Nanobody design against the repressor AseR

The target is AseR, a helix-turn-helix transcriptional repressor from Gammaproteobacteria. The site is a mostly helical surface, bordered by loops, that mixes hydrophobic side chains with arginines and an aspartate.

Target sequence: MDARSTVPEYEIDEPSAGFSPIVLFRALSDELRLITLLLIRRERELCVCELTEAFEVSQPKVSRHLAILRDTGLVATERRGQWVYYSINPDLPAWVLRVLDETAAHNEALIQSPLAKLGALAERSAPRCS

Starting nanobody sequence: QVQLQESGGGLVQPGGSLRLSCAASGSFVVIVTMGWYRQVPGKERELVATIAYTGSTNFADSARGRFTISRGNAKNTVYLQMNNLKPEDTAVYYCWSMPLDERIGETWGQGTQVTVSS

Folding the sequences together gives this model.
């Protein structure tokens, strides 16, 4: 153990890093929210209509989960015309991004179906959010 | 299970101030958003203000500039500071919360009466 770091409990709670691990892991414990966050990380940004198509669930349900991700600080939003786009919050500490990236790298099957549906949507001539 | 307990209502003169408090029960509950709605008899319950876990706030037009909202995330508490109160602010004020766990869903307190009159 490093003697200089014997006081801080940053491995369990890193307040100086600006994100609660309890909030992170509880937000990720929902399958839809986890897959949504991994998709946004991979695609850089997505809107609610793209996610609705990818999951084949109701838009109110997708919107509720997106609001949770936004209001916990995991995603950021940008309005473009009448649409809101969601991206990973750029202010997240690196350790949070590493959790997402390690999860994605070792669980590629988790997002295969929604990724395929996003690909099929892009083949169509009229994406609903752009 | 989440239960909300409001306090701080009462009678105040026009131009006065009140501070409403609300505590959510449940030491292992993450509350994503908390806030306040109000209801005048014969009218529908209306938003006053909300505050997200991030500290981001949303105010109804009638409250903006006169009311402030804050929360303590560790104890799941929310506070509404109401300044420059007007007779039209008279209502029952309800604490509201949206827990992270969707099975719980939105949750309401019992309400606290705020009366603004001389």
């Amino acid at each position: 153990m490093d003697a200089r770091s014997t006081v801080p409990e940053y491995e369990i709670d890193e307040p100086s890093a600006g994100f609660s691990p309890i909030v992170l892991f509880r937000a990720l414990s929902d399958e839809l929210r986890l897959i949504t966050l991994l998709l946004i990380r991979r695609e850089r940004e997505l809107c609610v209509c793209e996610l609705t198509e990818a999951f084949e669930v109701s838009q109110p349900k997708v919107s509720r989960h997106l609001a949770i991700l936004r209001d916990t600080g995991l995603v950021a939003t940008e309005r473009r015309g009448q649409w809101v786009y969601y991206s990973i919050n750029p202010d997240l500490p690196a350790w949070v991004l590493r959790v997402l990236d390690e999860t994605a790298a070792h669980n590629e099957a988790l997002i295969q179906s929604p990724l395929a549906k996003l690909g099929a949507l892009a083949e169509r001539s009229a994406p609903r959010c752009s | 299970q989440v239960q909300l307990q409001e306090s701080g209502g009462g009678l105040v003169q026009p131009g006065g101030s009140l501070r409403l408090s609300c505590a959510a029960s449940g030491s292992f509950v993450v509350i994503v958003t908390m806030g306040w709605y109000r209801q005048v008899p014969g009218k529908e319950r209306e938003l006053v203000a909300t505050i997200a876990y991030t500290g981001s706030t949303n105010f109804a037009d009638s409250a903006r500039g006169r009311f402030t909202i804050s929360r303590g995330n560790a104890k799941n508490t929310v506070y509404l500071q109401m300044n420059n109160l007007k007779p039209e602010d008279t209502a029952v004020y309800y604490c509201w919360s949206m827990p992270l766990d969707e099975r719980i869903g939105e949750t309401w307190g019992q309400g606290t009466q705020v009366t603004v009159s001389s």

All structures and outcomes here are computed, and none has been confirmed by experiment. Numbering runs sequentially along each chain and follows no antibody scheme. Each variant is built on and compared with the reference, the best design so far, and its edits carry forward only if it becomes the new reference.

In the starting design, CDR1 spans the target from R26 to D71, CDR2 sits against target V23, D71 and T72, and CDR3 reaches target R26, A27, R64 and H65.

The first variant combines F28Y, V32F and E102D. Binder F28 makes a backbone hydrogen bond to target R26, and V32 rests on target I68, D71 and T72. E102 forms a salt bridge with target R64 and a hydrogen bond with H65, close to the like charge of D30. Computed against the reference, the edits are strongly negative for binding. The variant cannot be placed reliably, possibly because phenylalanine is too bulky for the valine's space.

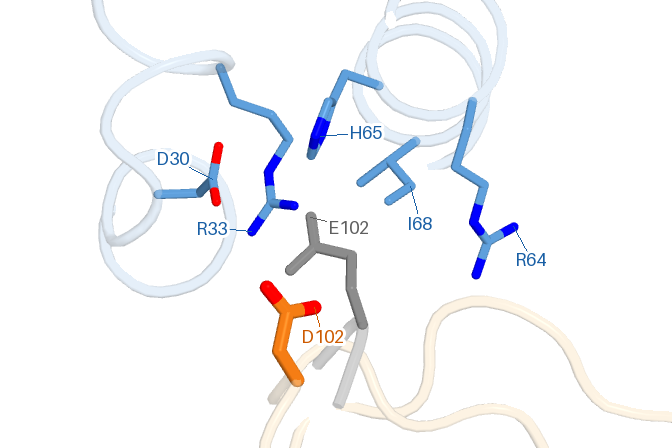
E102D near target D30, R64 and H65, with the old side chain gray, the new one orange and target residues blue. These views use one predicted model apiece and draw its polar contacts as dashes; the description keeps to bonds found in a majority of the models.

Y53K, T54N and L100V come next. Binder Y53 lies against target V23 and T72 and bonds to D71 backbone to backbone, T54 touches target T72, and L100 covers target R26 and A27. The predicted change in binding is a large decrease. No dependable pose emerges, and the loss of hydrophobic surface in two loops may be why.

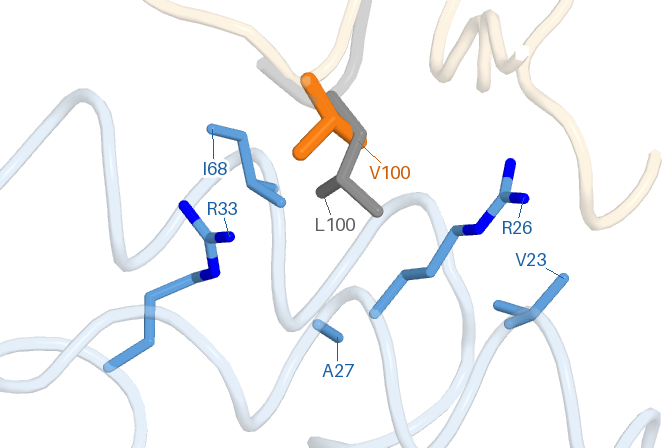
L100V near target R26 and A27, with the variant laid onto the reference pose.

V32R, A52N and E102Y replace two small binder residues that touch target D71, along with the glutamate paired with target R64. Modelled binding trails far behind that of the reference. The new contacts are uncertain, but larger side chains at 32 and 52 could crowd the approach to target D71.

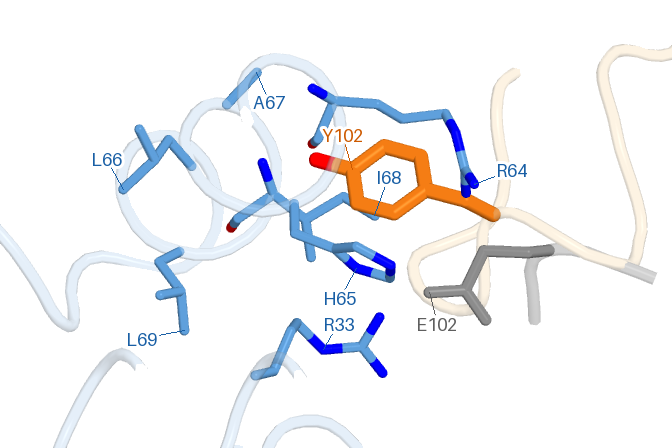
E102Y near target R64, H65 and I68, with the variant laid onto the reference pose.

V32Y and Y53F alter two binder residues that both lean on target T72. With these installed, the nanobody is expected to be a far inferior binder. It finds no settled position on the target. Y53F removes only a hydroxyl, so the added ring at 32 seems the likelier cause, though neither edit is tested alone.

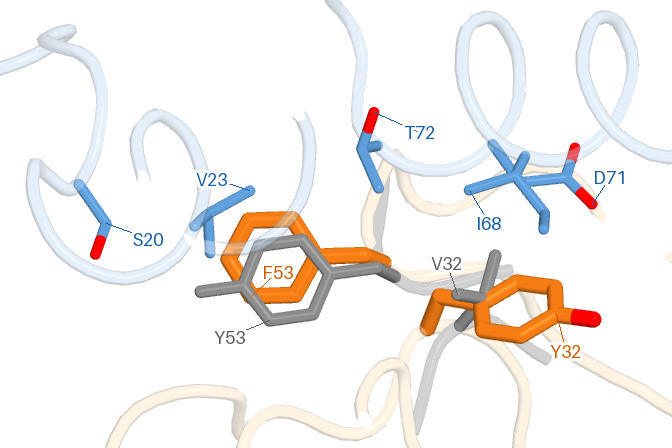
Y53F and V32Y beside target V23, I68, D71 and T72.

T33I and T54P replace the binder threonines that respectively hydrogen-bond to target D71 and touch target T72. They leave the predicted hold on the target looser. I33 now merely rests against target D71, while P54 contacts target D71 and G73. Binder E102 is no longer close to target D30, but trading a hydrogen bond for a nonpolar group beside a carboxylate probably costs more than that relief gains.

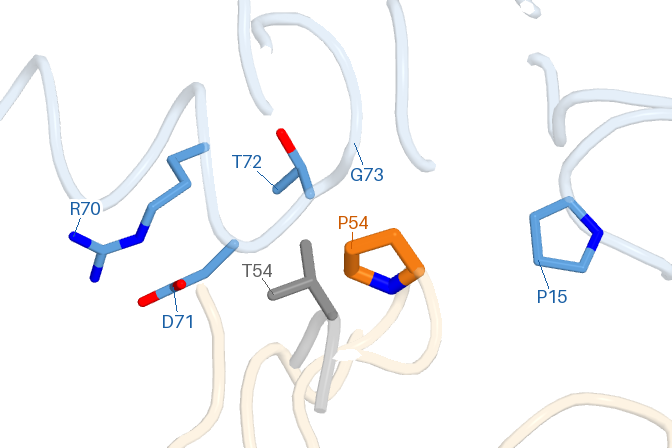
T54P beside target D71, T72 and G73.

T33N and Y53F change the same hydrogen-bonding threonine and the tyrosine lying on target V23 and T72. Predicted affinity falls. The pose is too uncertain to read. Asparagine can donate a hydrogen bond, but its different reach may suit target D71 poorly, and the tyrosine's lost hydroxyl may also matter.

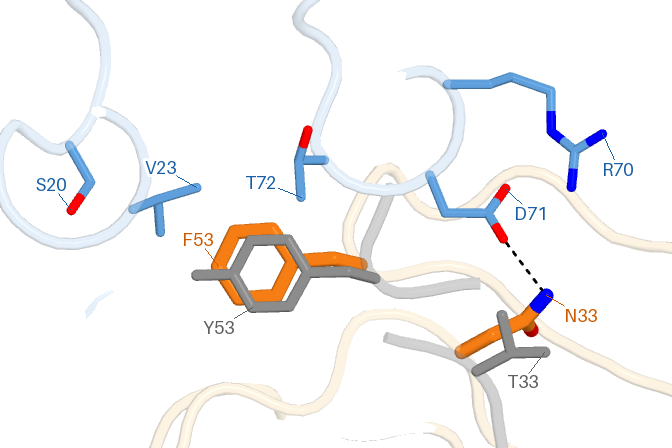
Y53F and T33N beside target V23, D71 and T72.

Y53K and T54K put lysines at the two CDR2 positions that contact target T72. Against the reference, the computed effect on binding is strongly negative. No reliable complex is found. Two positive charges plausibly fit badly on a largely uncharged patch near target R70, even with D71 nearby.

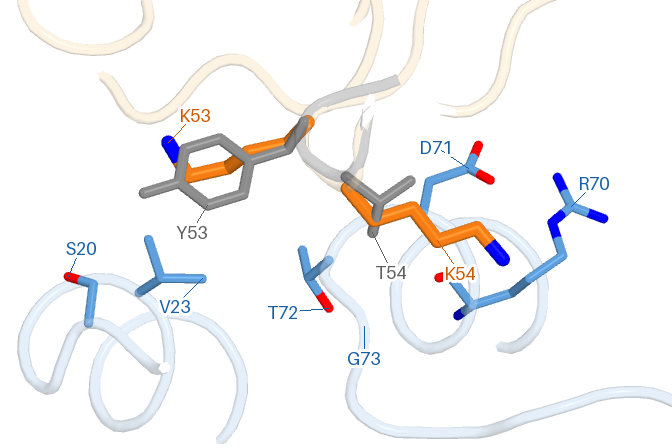
T54K and Y53K near target V23, R70, D71 and T72, with the variant laid onto the reference pose.

T54S, P99G and G105T change the threonine touching target T72 and two CDR3 residues with no steady target contact. Predicted binding increases, and this variant becomes the reference. The pose shifts, and S54 bonds backbone to backbone with target D71. Binder Y53 gains contact with target F19 and a hydrogen bond to the S20 backbone, and binder L100 gains a backbone hydrogen bond to target R26. Binder E102 loses both its salt bridge with target R64 and its closeness to D30. G99 and T105 still make no steady contact, so the gain may come from the smaller serine, a reshaped CDR3, or both.

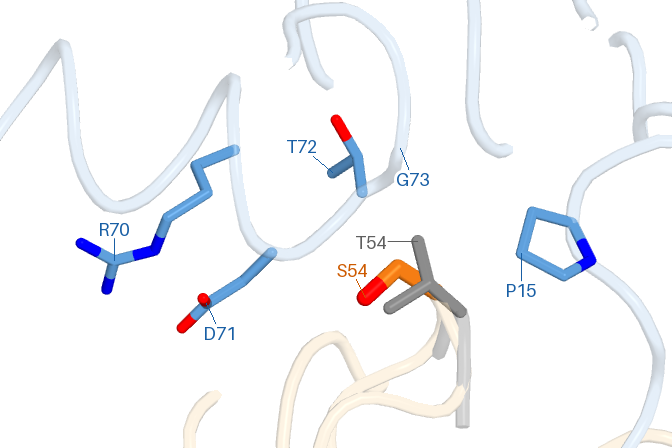
T54S near target R70, D71 and T72, with the earlier binder laid onto the new pose.

A52N, Y53R and I104T follow. Binder A52 touches target D71, Y53 lies across target F19, V23 and T72, and I104 rests on target R64 and I68. The variant's modelled binding falls far short of the reference's. Its placement is unresolved, but all three edits make packing residues more polar, which likely weakens hydrophobic contact.

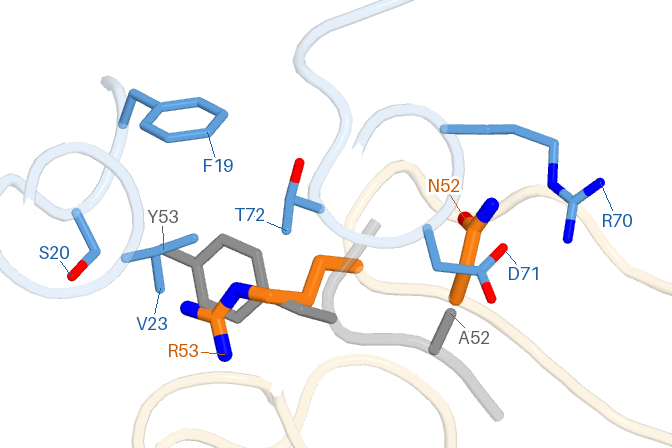
Y53R and A52N beside target F19, V23, D71 and T72.

F28E, V29E and Y53S replace a phenylalanine that grazes target R26, a valine with no steady contact, and the tyrosine on target F19, V23 and T72. The result is predicted to be a much poorer binder. There is no trustworthy pose to show whether either glutamate reaches target R26, and serine is probably too small and polar to cover target V23.

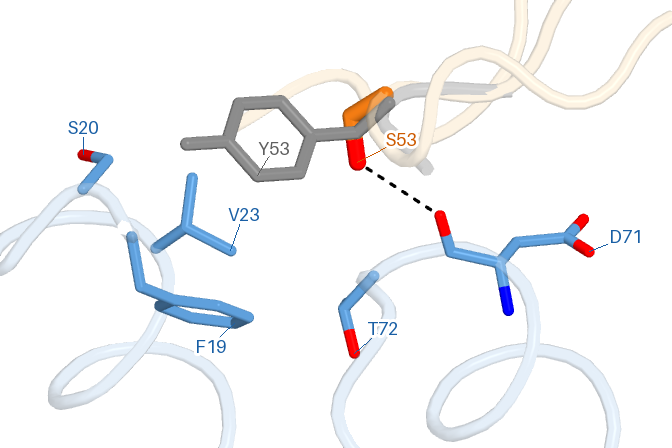
Y53S beside target F19, S20, V23 and T72.

S54T, G55Y and I104L alter the serine bonded to the backbone of target D71, a glycine brushing target I12, and the isoleucine on target R64 and I68. The computed grip on the target loosens. L104 keeps both partners, but the pose shifts, T54 only skims target R70 through G73, and Y55 hardly reaches target D13. The contacts that binder Y53 and L100 gained earlier disappear. This reversal suggests that serine at 54 supports the reference pose, although G55Y could also disturb it.

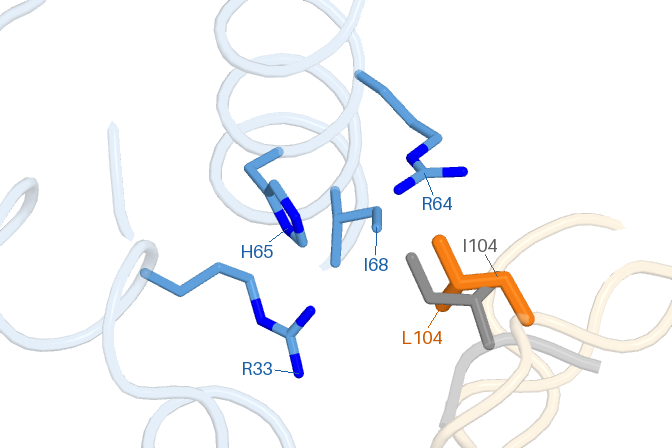
I104L beside target R64, H65 and I68.

A52G and Y53I shrink the alanine against target D71 and the tyrosine spanning target F19, V23 and T72. Predicted affinity rises, and the variant becomes the reference. G52 only brushes target I12 and D71. I53 keeps the contact with target V23 and the backbone bond to D71, giving up the tyrosine's other contacts. Binder T33 now also presses on target D71, S54 hydrogen-bonds to the backbone of target R70, and S56 rests on that arginine. Less bulk may let CDR2 settle closer.

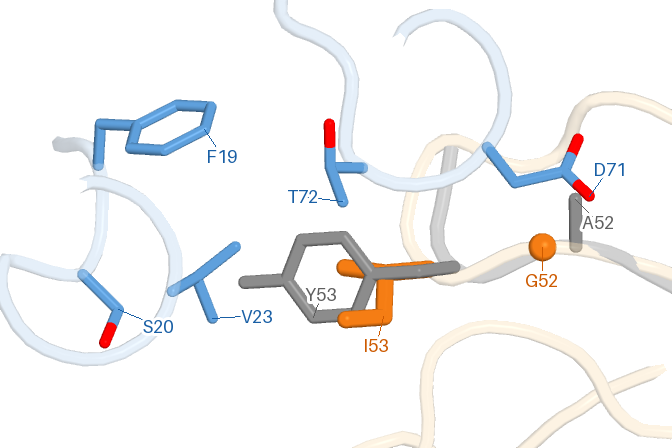
Y53I and A52G beside target V23, D71 and T72.

S56D and I104Q replace the serine that touches target R70 and hydrogen-bonds to D71, and the isoleucine on target R64 and I68. The pair computes as negative for binding. D56 stays on target R70 without the hydrogen bond, and Q104 makes no steady contact. Binder E106 loses a salt bridge with target R64, and L100 trades its bond to target R26 for contact with A27. Lost packing at 104 and an acid placed near target D71 are both plausible causes.

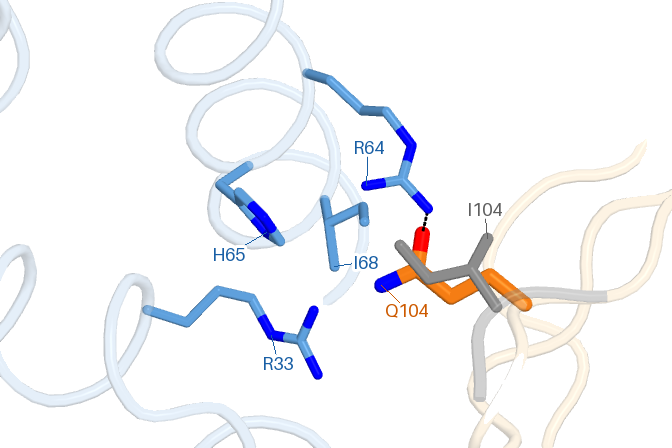
I104Q near target R64, H65 and I68.

F28D, G55M and M98I change a residue with a backbone hydrogen bond to target R26, a glycine grazing target Y10 and I12, and a methionine lying on target I68. Predicted binding is essentially unchanged, so the reference stays. D28 keeps the backbone bond, which suggests that it needs no ring at this position. M55 has no steady contact, and I98 scarcely reaches target I68. New packing of binder V32 on target I68 and I53 on target T72 may offset the loss of binder S56's contact with target R70 and E106's salt bridge with target R64.

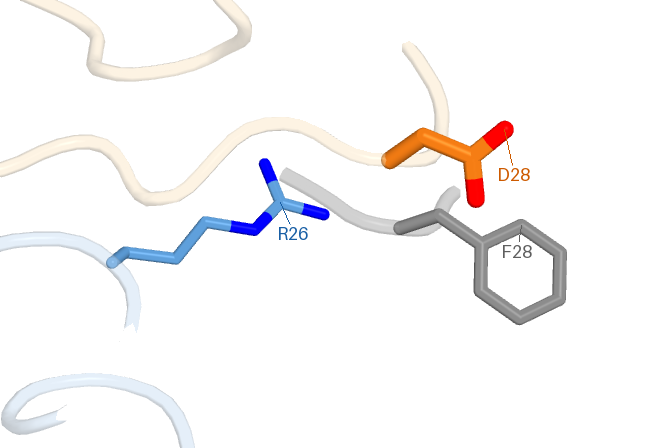
F28D beside target R26.

S56W and N58D replace the serine contacting target R70 and D71 and an asparagine with no steady contact. Modelled binding surpasses that of the reference, and both edits are kept. W56 lies against target R70 without the hydrogen bond to D71, D58 makes no steady contact, and binder T33 loses its packing on target D71 while keeping its hydrogen bond. The contacts alone do not explain the gain. A broad aromatic ring often suits arginine, and D58 may add longer-range attraction.

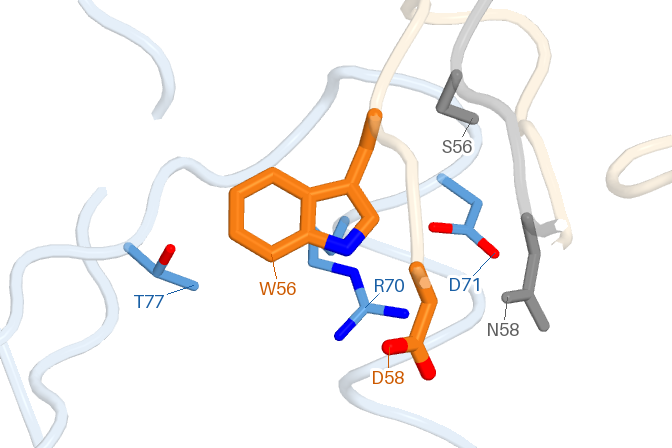
S56W and N58D near target R70, D71 and T77.

This last variant is the best overall, carrying A52G, Y53I, T54S, S56W, N58D, P99G and G105T. It is predicted to bind far better than the start, with moderate confidence in the modelled interface.

Final nanobody sequence: QVQLQESGGGLVQPGGSLRLSCAASGSFVVIVTMGWYRQVPGKERELVATIGISGWTDFADSARGRFTISRGNAKNTVYLQMNNLKPEDTAVYYCWSMGLDERITETWGQGTQVTVSS

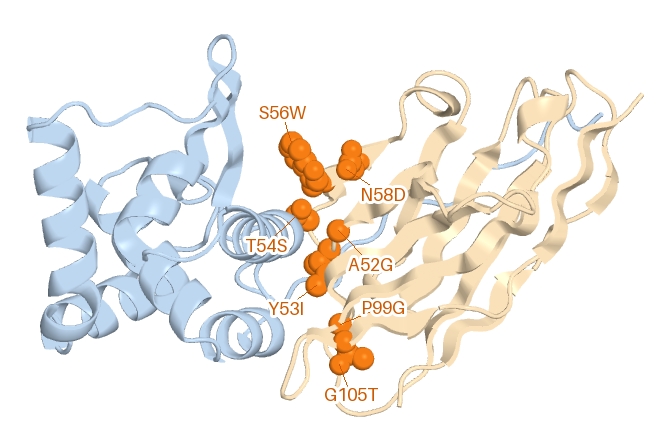
The final complex, with the target pale blue, the binder pale orange and side chains that differ from the start as orange spheres.

The predictions favor a binder centered on target D71, with a hydrogen bond from T33, backbone bonds from positions 53 and 54, and a compact V32 alongside. In CDR2 they favor a tiny residue at 52, a hydrophobic one at 53 for target V23, serine at 54 and tryptophan at 56 against target R70. Hydrophobic binder residues carry much of the rest: V30 on target I22, V23 and R26, I51 on target Y10, and M98, L100 and I104 around target I68. Binder E106 pairs with target R64, and framework R71 bonds backbone to backbone with target E11.

The predictions disfavor bulky residues at binder position 32, isoleucine or asparagine at 33, asparagine at 52, basic or small polar residues at 53, and polar residues at 104. Every variant combines edits, so each preference remains an inference.